A tyrosine at the end of a helix, right beside a tryptophan, is our landmark on this target, the bacterial RNA polymerase subunit sigma-70. Our binder is a nanobody, and residues are numbered sequentially along each chain. Every structure and outcome here is computed rather than measured, so real binding may differ.

Here is the target: MEDNRIVDLYWTRNESAITETASKYGKYCYAIAYNILYNQEDADESVNDTYLSAWNAMPPHRPSILSSFLGKITRRISLKKWRDSHRDKRGGGEVSLALDELSECVPSNVMVEEEIIAAELSKELNLFIANLPTTERKVFLCRYWYLDSIEQISADFCFSNSKVKSMLHRTRAKLLSHLKKEGVV

And here is our starting nanobody: EVQLVESGGGLVQPGGSLRLSCAASGFTLDGGDMSWVRQAPGKGLEWIGRIEIRGRTQYNPSLESLVTISRDNSKNTLYLQMNSLRAEDTATYYCAREEQDIFLLGSGSGTGVWGQGTTVTVSS

The two are predicted to dock like this:
């Protein structure tokens, strides 16, 4: 079924919207969720929660690219679910390490806020990332958007582990300084 | 200024192949996720696929066997290879730069940069 038809099903409150979404995008959403959660039951739950979130968001939302919309929802739900299950300290996965690194400059609970404050933080993060030197930006996005390991980033860029760690540390320090100057933290 | 310009569209016979190009200026293609999207006459937008900063690709499952996305960073150009074209593949094809929001704090579609599109017609 075409994406605009699927979106129309959501807007007309037709429950087959969920079935059509699952048929077309279920594997895509699952891959996103599993890369964060590393657990089949949790990833399945995250994908089901994605469909319910889409159901509640459309209307009034009408995404121009349905796959990007669903992927963003799935990632958000999966990161929230991961964070809730790891509220205590515990070692585990690259997701845990990457999110702990970011906690120095971005509050860990900000991802659940749907208000103006969350939108302003998102805007400032995007501006900061856009203004980074190209290599710093790529390394930062690989670590915090794709959740790659330090070892994977080192291999991809032909850097030492220590160089990657130093770059990420410096970029996080720059981000924290930027957010403090803008009054966001 | 950031711009995307698609090219390579035209008339092609059913079963044929075509490679579309998307030239970027004002930014580097490997600095953000890039996508291909199409719109058939009288229809909505349909996502074709994306290429990540790190070079990995994801495709619309219904098109996965027919399309390949690649880029040439030395030319700052994104490509869409299409094979076994059918009349239903007649559409305007767009490339787009995706917004990178690390924590997805905004849930709306970003105001990403889009090209003007290139038209592909599949007809015997």
């Amino acid at each position: 079924m075409e994406d605009n038809r699927i979106v129309d099903l959501y807007w007309t409150r037709n429950e087959s919207a969920i079935t059509e979404t699952a048929s077309k995008y279920g594997k895509y959403c699952y891959a996103i969720a599993y890369n964060i959660l590393y657990n089949q039951e949790d990833a399945d739950e995250s994908v089901n929660d994605t469909y319910l979130s889409a159901w509640n968001a459309m209307p009034p939302h009408r995404p121009s690219i349905l796959s990007s919309f669903l992927g963003k929802i799935t990632r958000r739900i999966s990161l929230k679910k991961w964070r809730d299950s790891h509220r205590d300290k515990r070692g585990g996965g690259e997701v845990s390490l990457a999110l702990d690194e970011l906690s120095e400059c971005v509050p860990s609970n900000v991802m659940v806020e749907e208000e103006i404050i969350a939108a302003e933080l998102s805007k400032e993060l995007n501006l900061f990332i856009a203004n980074l030197p190209t290599t710093e930006r790529k390394v930062f996005l690989c670590r915090y958007w794709y959740l790659d390991s330090i070892e994977q980033i080192s291999a991809d860029f032909c850097f030492s582990n220590s160089k990657v760690k130093s770059m990420l540390h410096r970029t996080r320090a720059k981000l924290l300084s930027h957010l403090k100057k803008e009054g966001v933290v | 200024e950031v711009q995307l310009v698609e090219s390579g569209g035209g008339l092609v016979q059913p079963g044929g192949s075509l490679r579309l190009s998307c030239a970027a200026s004002g930014f580097t293609l490997d600095g953000g996720d890039m996508s291909w999207v199409r719109q058939a006459p009288g229809k909505g937008l349909e996502w074709i696929g994306r290429i990540e900063i790190r070079g990995r690709t994801q495709y619309n499952p219904s098109l996965e066997s027919l399309v390949t996305i690649s880029r040439d960073n030395s030319k700052n150009t994104l490509y869409l290879q299409m094979n076994s074209l059918r009349a239903e593949d007649t559409a305007t094809y767009y490339c787009a730069r995706e917004e990178q929001d690390i924590f997805l704090l905004g849930s709306g579609s970003g105001t990403g940069v889009w090209g003007q599109g290139t038209t592909v017609t599949v007809s015997s």

That landmark, the target's Tyr146, meets the binder's CDR1 and CDR2 loops. CDR3 reaches the neighbouring Trp145 and the surrounding helices, while the framework rests against target Ile65.

## Ser109Asn

We begin in CDR3 with Ser109Asn, which performs about as well as the starting design in silico. Serine only grazes target Ser64, and asparagine merely brushes Ser64 and Pro63. The start remains the current lead.

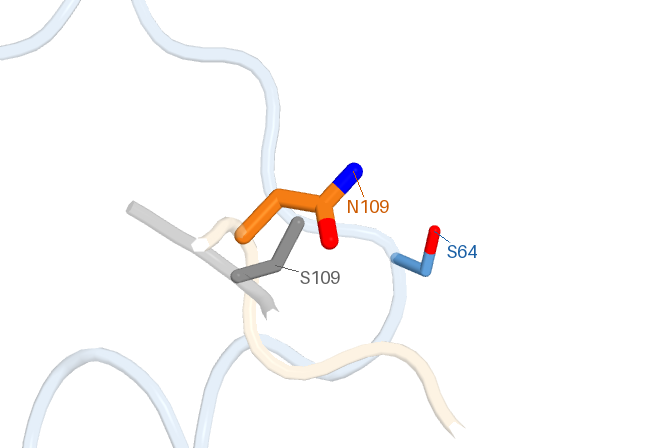
Ser109Asn beside target Ser64, with the old side chain in gray, the new one in orange and the target in blue. In every panel, a dashed line is a polar contact in that particular model; a bond that most other predictions lack is treated as absent in the text.

## Gly106Ser

Gly106Ser, also in CDR3, comes out level, so we leave it behind. Glycine's faint contact with target Ser122 gives way to a backbone hydrogen bond with Arg76. Binder Asp101 loses its hydrogen bond to Ser122, so gains and losses may cancel.

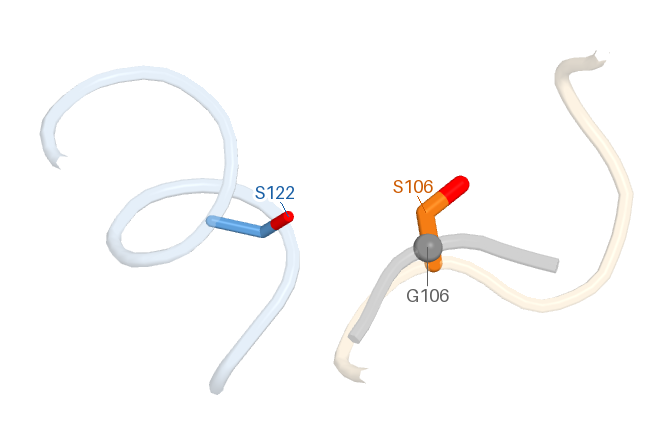
Gly106Ser with target Ser122.

## Glu52Tyr

In CDR2, Glu52Tyr underperforms the current lead in silico. Glutamate lies against target Tyr146, where a bulky ring may not fit, but the mutant cannot be placed reliably enough to tell.

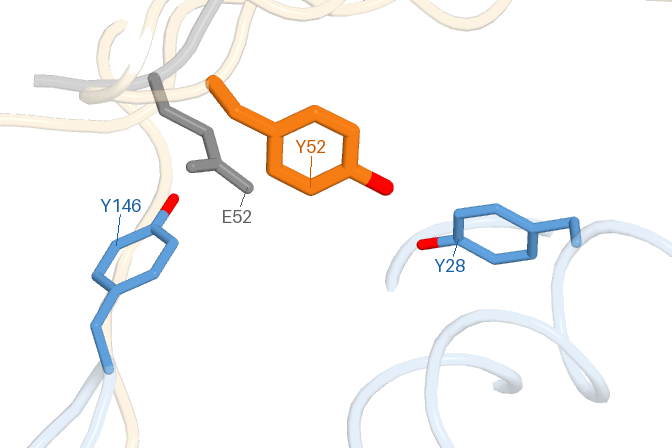
Glu52Tyr with target Tyr28 and Tyr146.

## Arg54Tyr

Two residues along, Arg54Tyr also underperforms. Arginine rests on target Tyr146 and forms a salt bridge with Asp148. Tyrosine cannot supply that positive charge, a plausible cause, although the mutant's placement is uncertain.

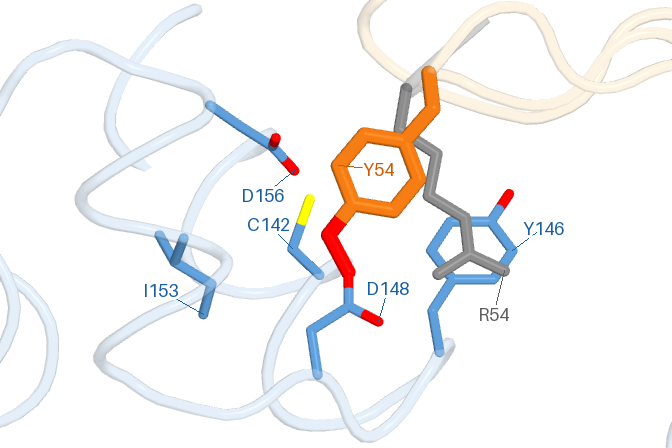
Arg54Tyr among target residues including Tyr146, Asp148 and Asp156.

## Gly110Ser

The CDR3 mutation Gly110Ser makes no clear difference and is not kept. Glycine scarcely reaches target Lys72, and serine finds no consistent partner.

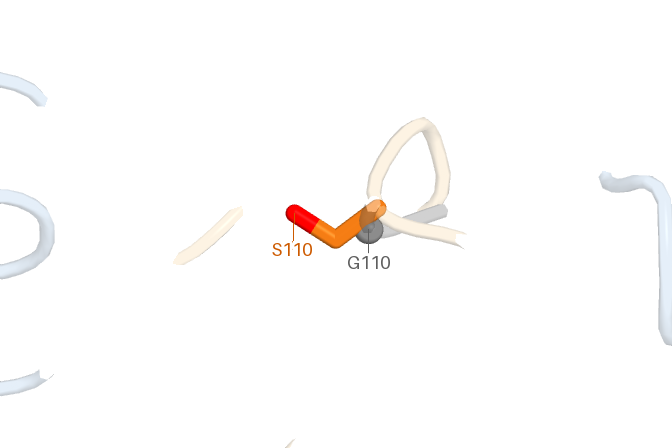
Gly110Ser, with no target residue near enough to draw.

## Asp33Met

With Asp33Met in CDR1, the design underperforms in silico. Aspartate hydrogen-bonds to target Tyr146, a role for which nonpolar methionine is poorly suited. That may be the cost, though we have no trustworthy arrangement for this mutant.

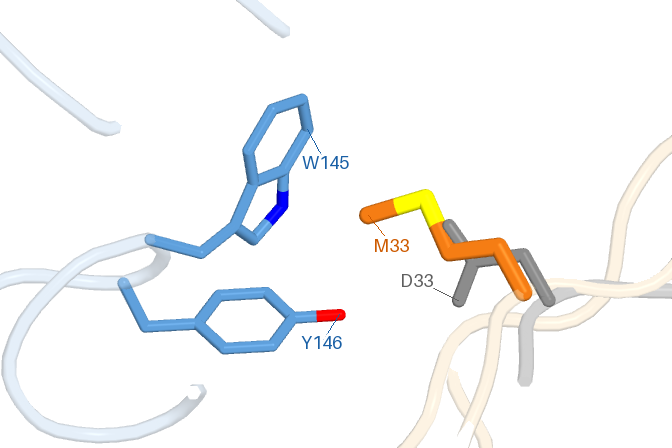
Asp33Met beside target Trp145 and Tyr146.

## Gln100Phe

Back in CDR3, Gln100Phe outperforms the start in silico and becomes the current lead. Glutamine lies against target Leu141 and Trp145, hydrogen-bonding to the latter. Phenylalanine gives up that bond but keeps both neighbours, reaches Ile129 and makes a backbone hydrogen bond to Asn126. An aromatic ring seems a better match for this hydrophobic patch.

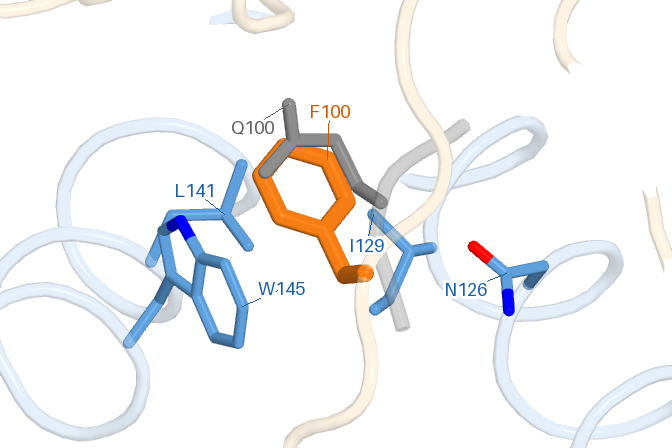
Gln100Phe among target Asn126, Ile129, Leu141 and Trp145.

## Gly31Leu

Gly31Leu, in CDR1, roughly ties with the current lead, so glycine stays. In this lead, glycine only skims target Arg137 and Leu141. Leucine settles against Thr134, Arg137 and Lys138, with a backbone hydrogen bond to Arg137. Contacts slip elsewhere, however, and more local contact need not mean a better design.

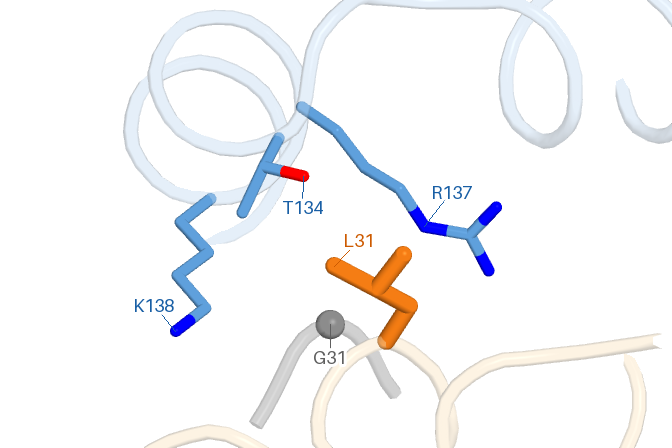
Gly31Leu with target Thr134, Arg137 and Lys138.

## Glu52Val

Returning to CDR2, we see Glu52Val underperform in silico. Valine touches target Tyr146 as glutamate does, so that contact does not explain the result. Binder Asp33 loses a hydrogen bond to target Trp145. Since tyrosine also falls short here, glutamate's charge may help organize this region.

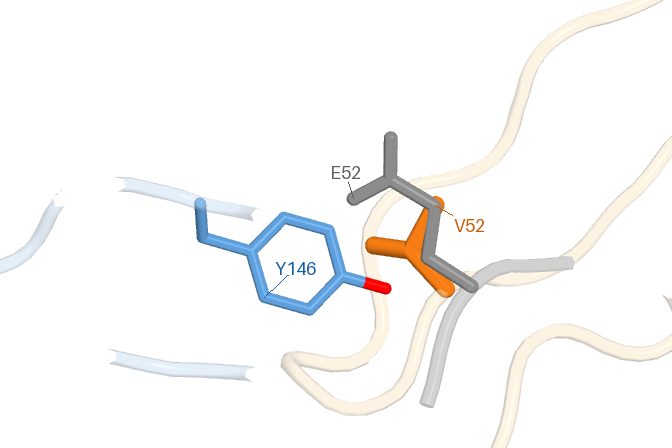
Glu52Val next to target Tyr146.

## Phe100Lys

The Phe100Lys mutant underperforms the current lead. Its CDR3 gives up the ring that sits against target Ile129, Leu141 and Trp145. No dependable structure emerges, but burying a charge among those hydrophobic residues would probably be costly.

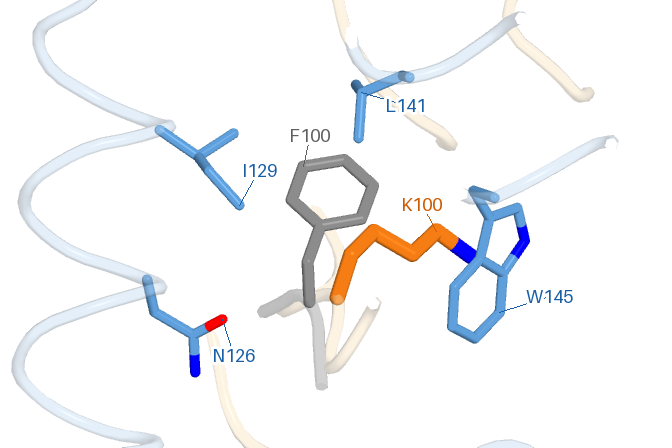
Phe100Lys with target Asn126, Ile129, Leu141 and Trp145.

## Thr111Phe

Thr111Phe, late in CDR3, outperforms the current lead in silico by a wide margin, and we carry it forward with Phe100. Threonine has no stable partner, whereas phenylalanine reaches target Ile65. Framework Leu45 now meets Ile65 too, suggesting a hydrophobic cluster around it. The framework also gains a hydrogen bond from Asn60 to target Tyr25 and a salt bridge from Glu64 to target Lys27.

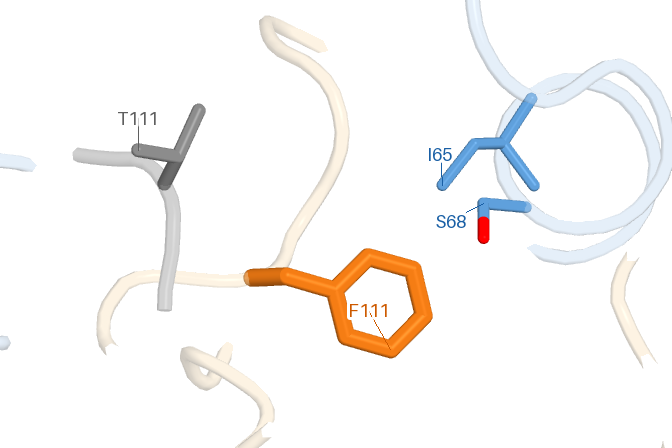
Thr111Phe near target Ile65 and Ser68, with the old binder laid onto the new pose.

## Ser109Gly

Nearby, Ser109Gly underperforms heavily in silico. Serine lightly touches target Ser64, Ser68 and Lys72, and glycine only Lys72, which hardly explains so large a drop. Farther away, framework salt bridges to target Lys24 and Lys27 disappear. Since asparagine is tolerated in the starting design, perhaps glycine's flexibility unsettles the loop.

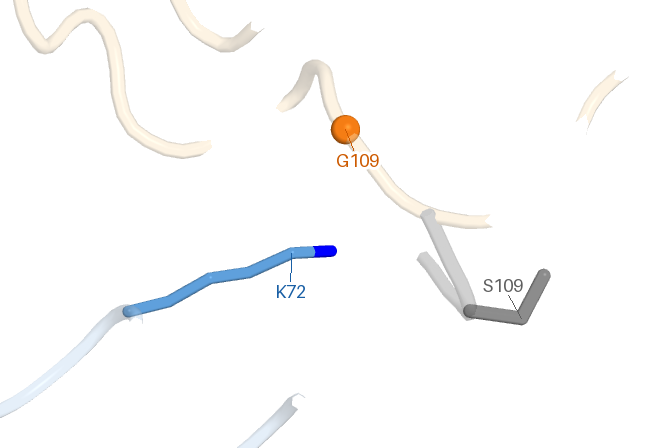
Ser109Gly near target Lys72, with the old binder superimposed on the new pose.

## Tyr59His

Tyr59His, in CDR2, leaves performance essentially unchanged, and the current lead stands. Neither side chain holds a lasting contact with the target.

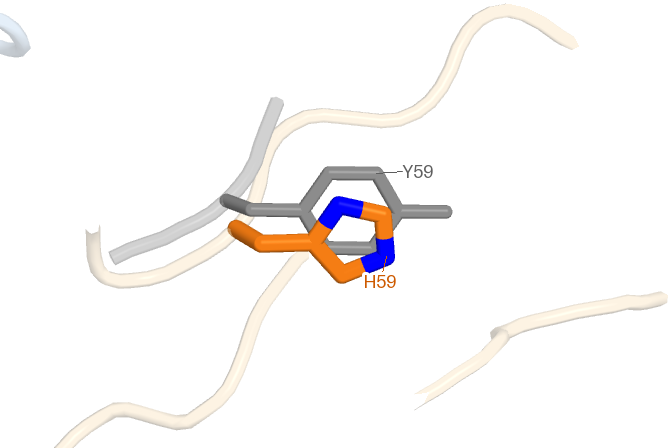
Tyr59His, with no target residue close enough to show.

## Phe111Leu

Phe111Leu underperforms in silico. Both CDR3 side chains contact target Ile65, but with leucine, binder Asn60 loses its bond to target Tyr25 and binder Ile102 leaves target Leu125. Hydrophobicity alone seems insufficient, and the larger, flat ring may seat the nanobody better.

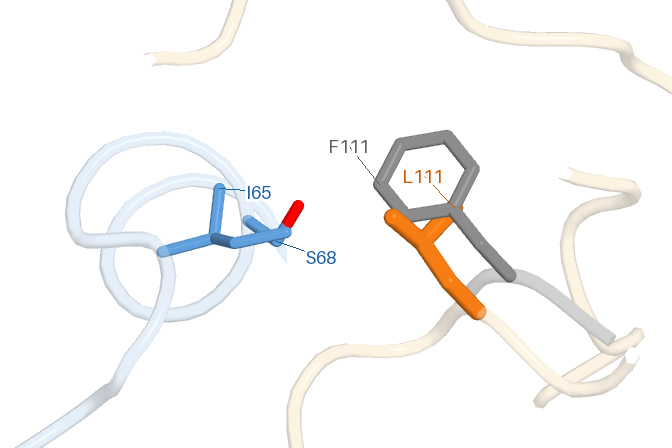
Phe111Leu beside target Ile65 and Ser68.

## Phe100Val

Elsewhere in CDR3, Phe100Val likewise underperforms the current lead. Valine still meets target Leu141 and Trp145, but loses Ile129 and the backbone hydrogen bond to Asn126. Taken with glutamine and lysine, it suggests that this patch favors both bulk and hydrophobicity.

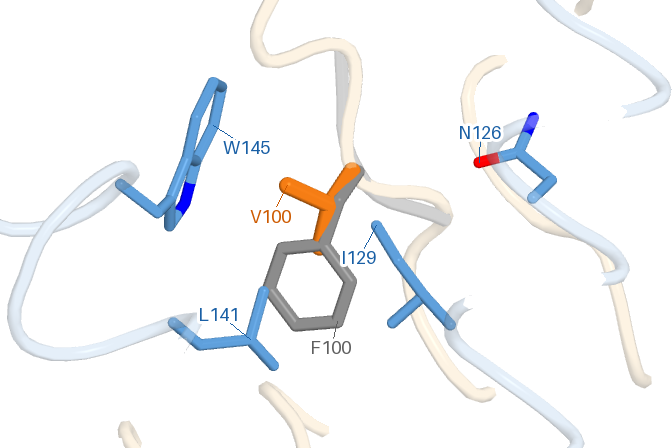
Phe100Val among target Asn126, Ile129, Leu141 and Trp145.

## Leu104Gly

Leu104Gly, in the middle of CDR3, outperforms in silico and joins both phenylalanines in the current lead. Leucine leans on target Arg75, Arg76 and Leu79, while glycine makes a backbone hydrogen bond to Arg76. The backbones of binder Ile102 and Gly106 also gain bonds, to target Arg75 and Lys72 respectively. Removing the side chain may let the main chain approach this basic helix, which is rich in hydrogen-bond donors.

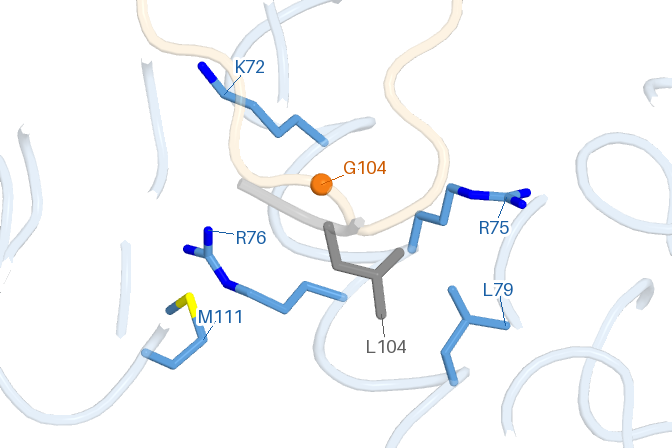
Leu104Gly with target residues including Lys72, Arg75, Arg76 and Leu79.

## Gly106Glu

Added to that design, Gly106Glu underperforms. Glutamate lies against target Ser122, but glycine's backbone bond to Lys72 is gone, as is the framework salt bridge to target Lys27. Small serine is neutral here in the starting design, so glutamate's size or charge may be shifting the loop.

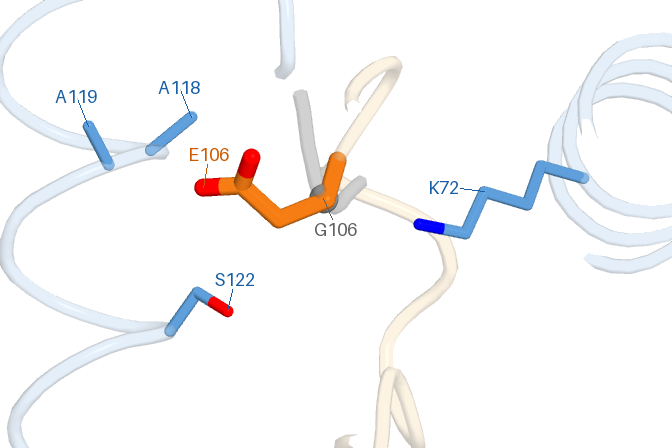
Gly106Glu with target Lys72, Ala118, Ala119 and Ser122.

## Arg50Tyr

In CDR2, Arg50Tyr underperforms the current lead in silico by a long way. Arginine hydrogen-bonds to target Tyr28, which tyrosine only grazes. Binder Pro61 also loses Tyr28, and the salt bridge to target Lys27 breaks. Arginine's long, polar side chain may anchor this side of the interface.

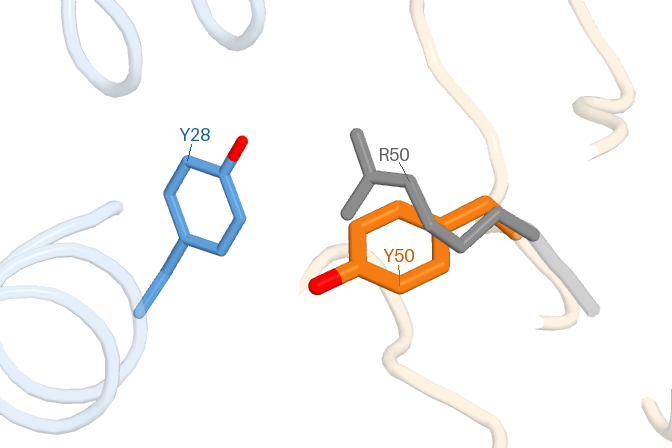
Arg50Tyr beside target Tyr28.

## What this target wants

Our best design carries Gln100Phe, Leu104Gly and Thr111Phe. It far outperforms the start in silico, and its interface is predicted with confidence.

Here is its sequence: EVQLVESGGGLVQPGGSLRLSCAASGFTLDGGDMSWVRQAPGKGLEWIGRIEIRGRTQYNPSLESLVTISRDNSKNTLYLQMNSLRAEDTATYYCAREEFDIFGLGSGSGFGVWGQGTTVTVSS

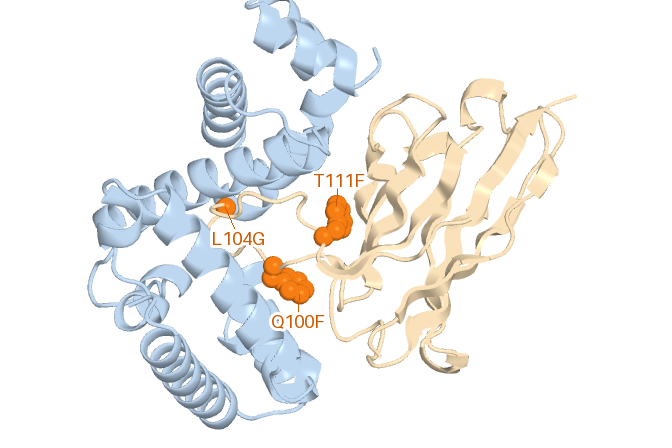
The whole final complex, with the target in pale blue, the binder in pale orange and side chains that differ from the start as orange spheres.

The predictions favor large aromatic side chains at two CDR3 positions: Phe100 against target Ile129 and Leu141, and Phe111 against target Ile65. Between them, they favor glycine at 104, with the loop's backbone bonding to target Lys72, Arg75 and Arg76.

They also favor keeping the binder's charged residues in place: Asp33, Glu52 and Arg54 around target Tyr146, with Arg54 paired to Asp148, and Arg50 at target Tyr28. Binder positions 31, 59 and 110 tolerate the one substitution tried at each.

By the same predictions, we should avoid hydrophobic or aromatic replacements for those charged residues, lysine or a small side chain at 100, a smaller residue at 111, glutamate at 106 and glycine at 109.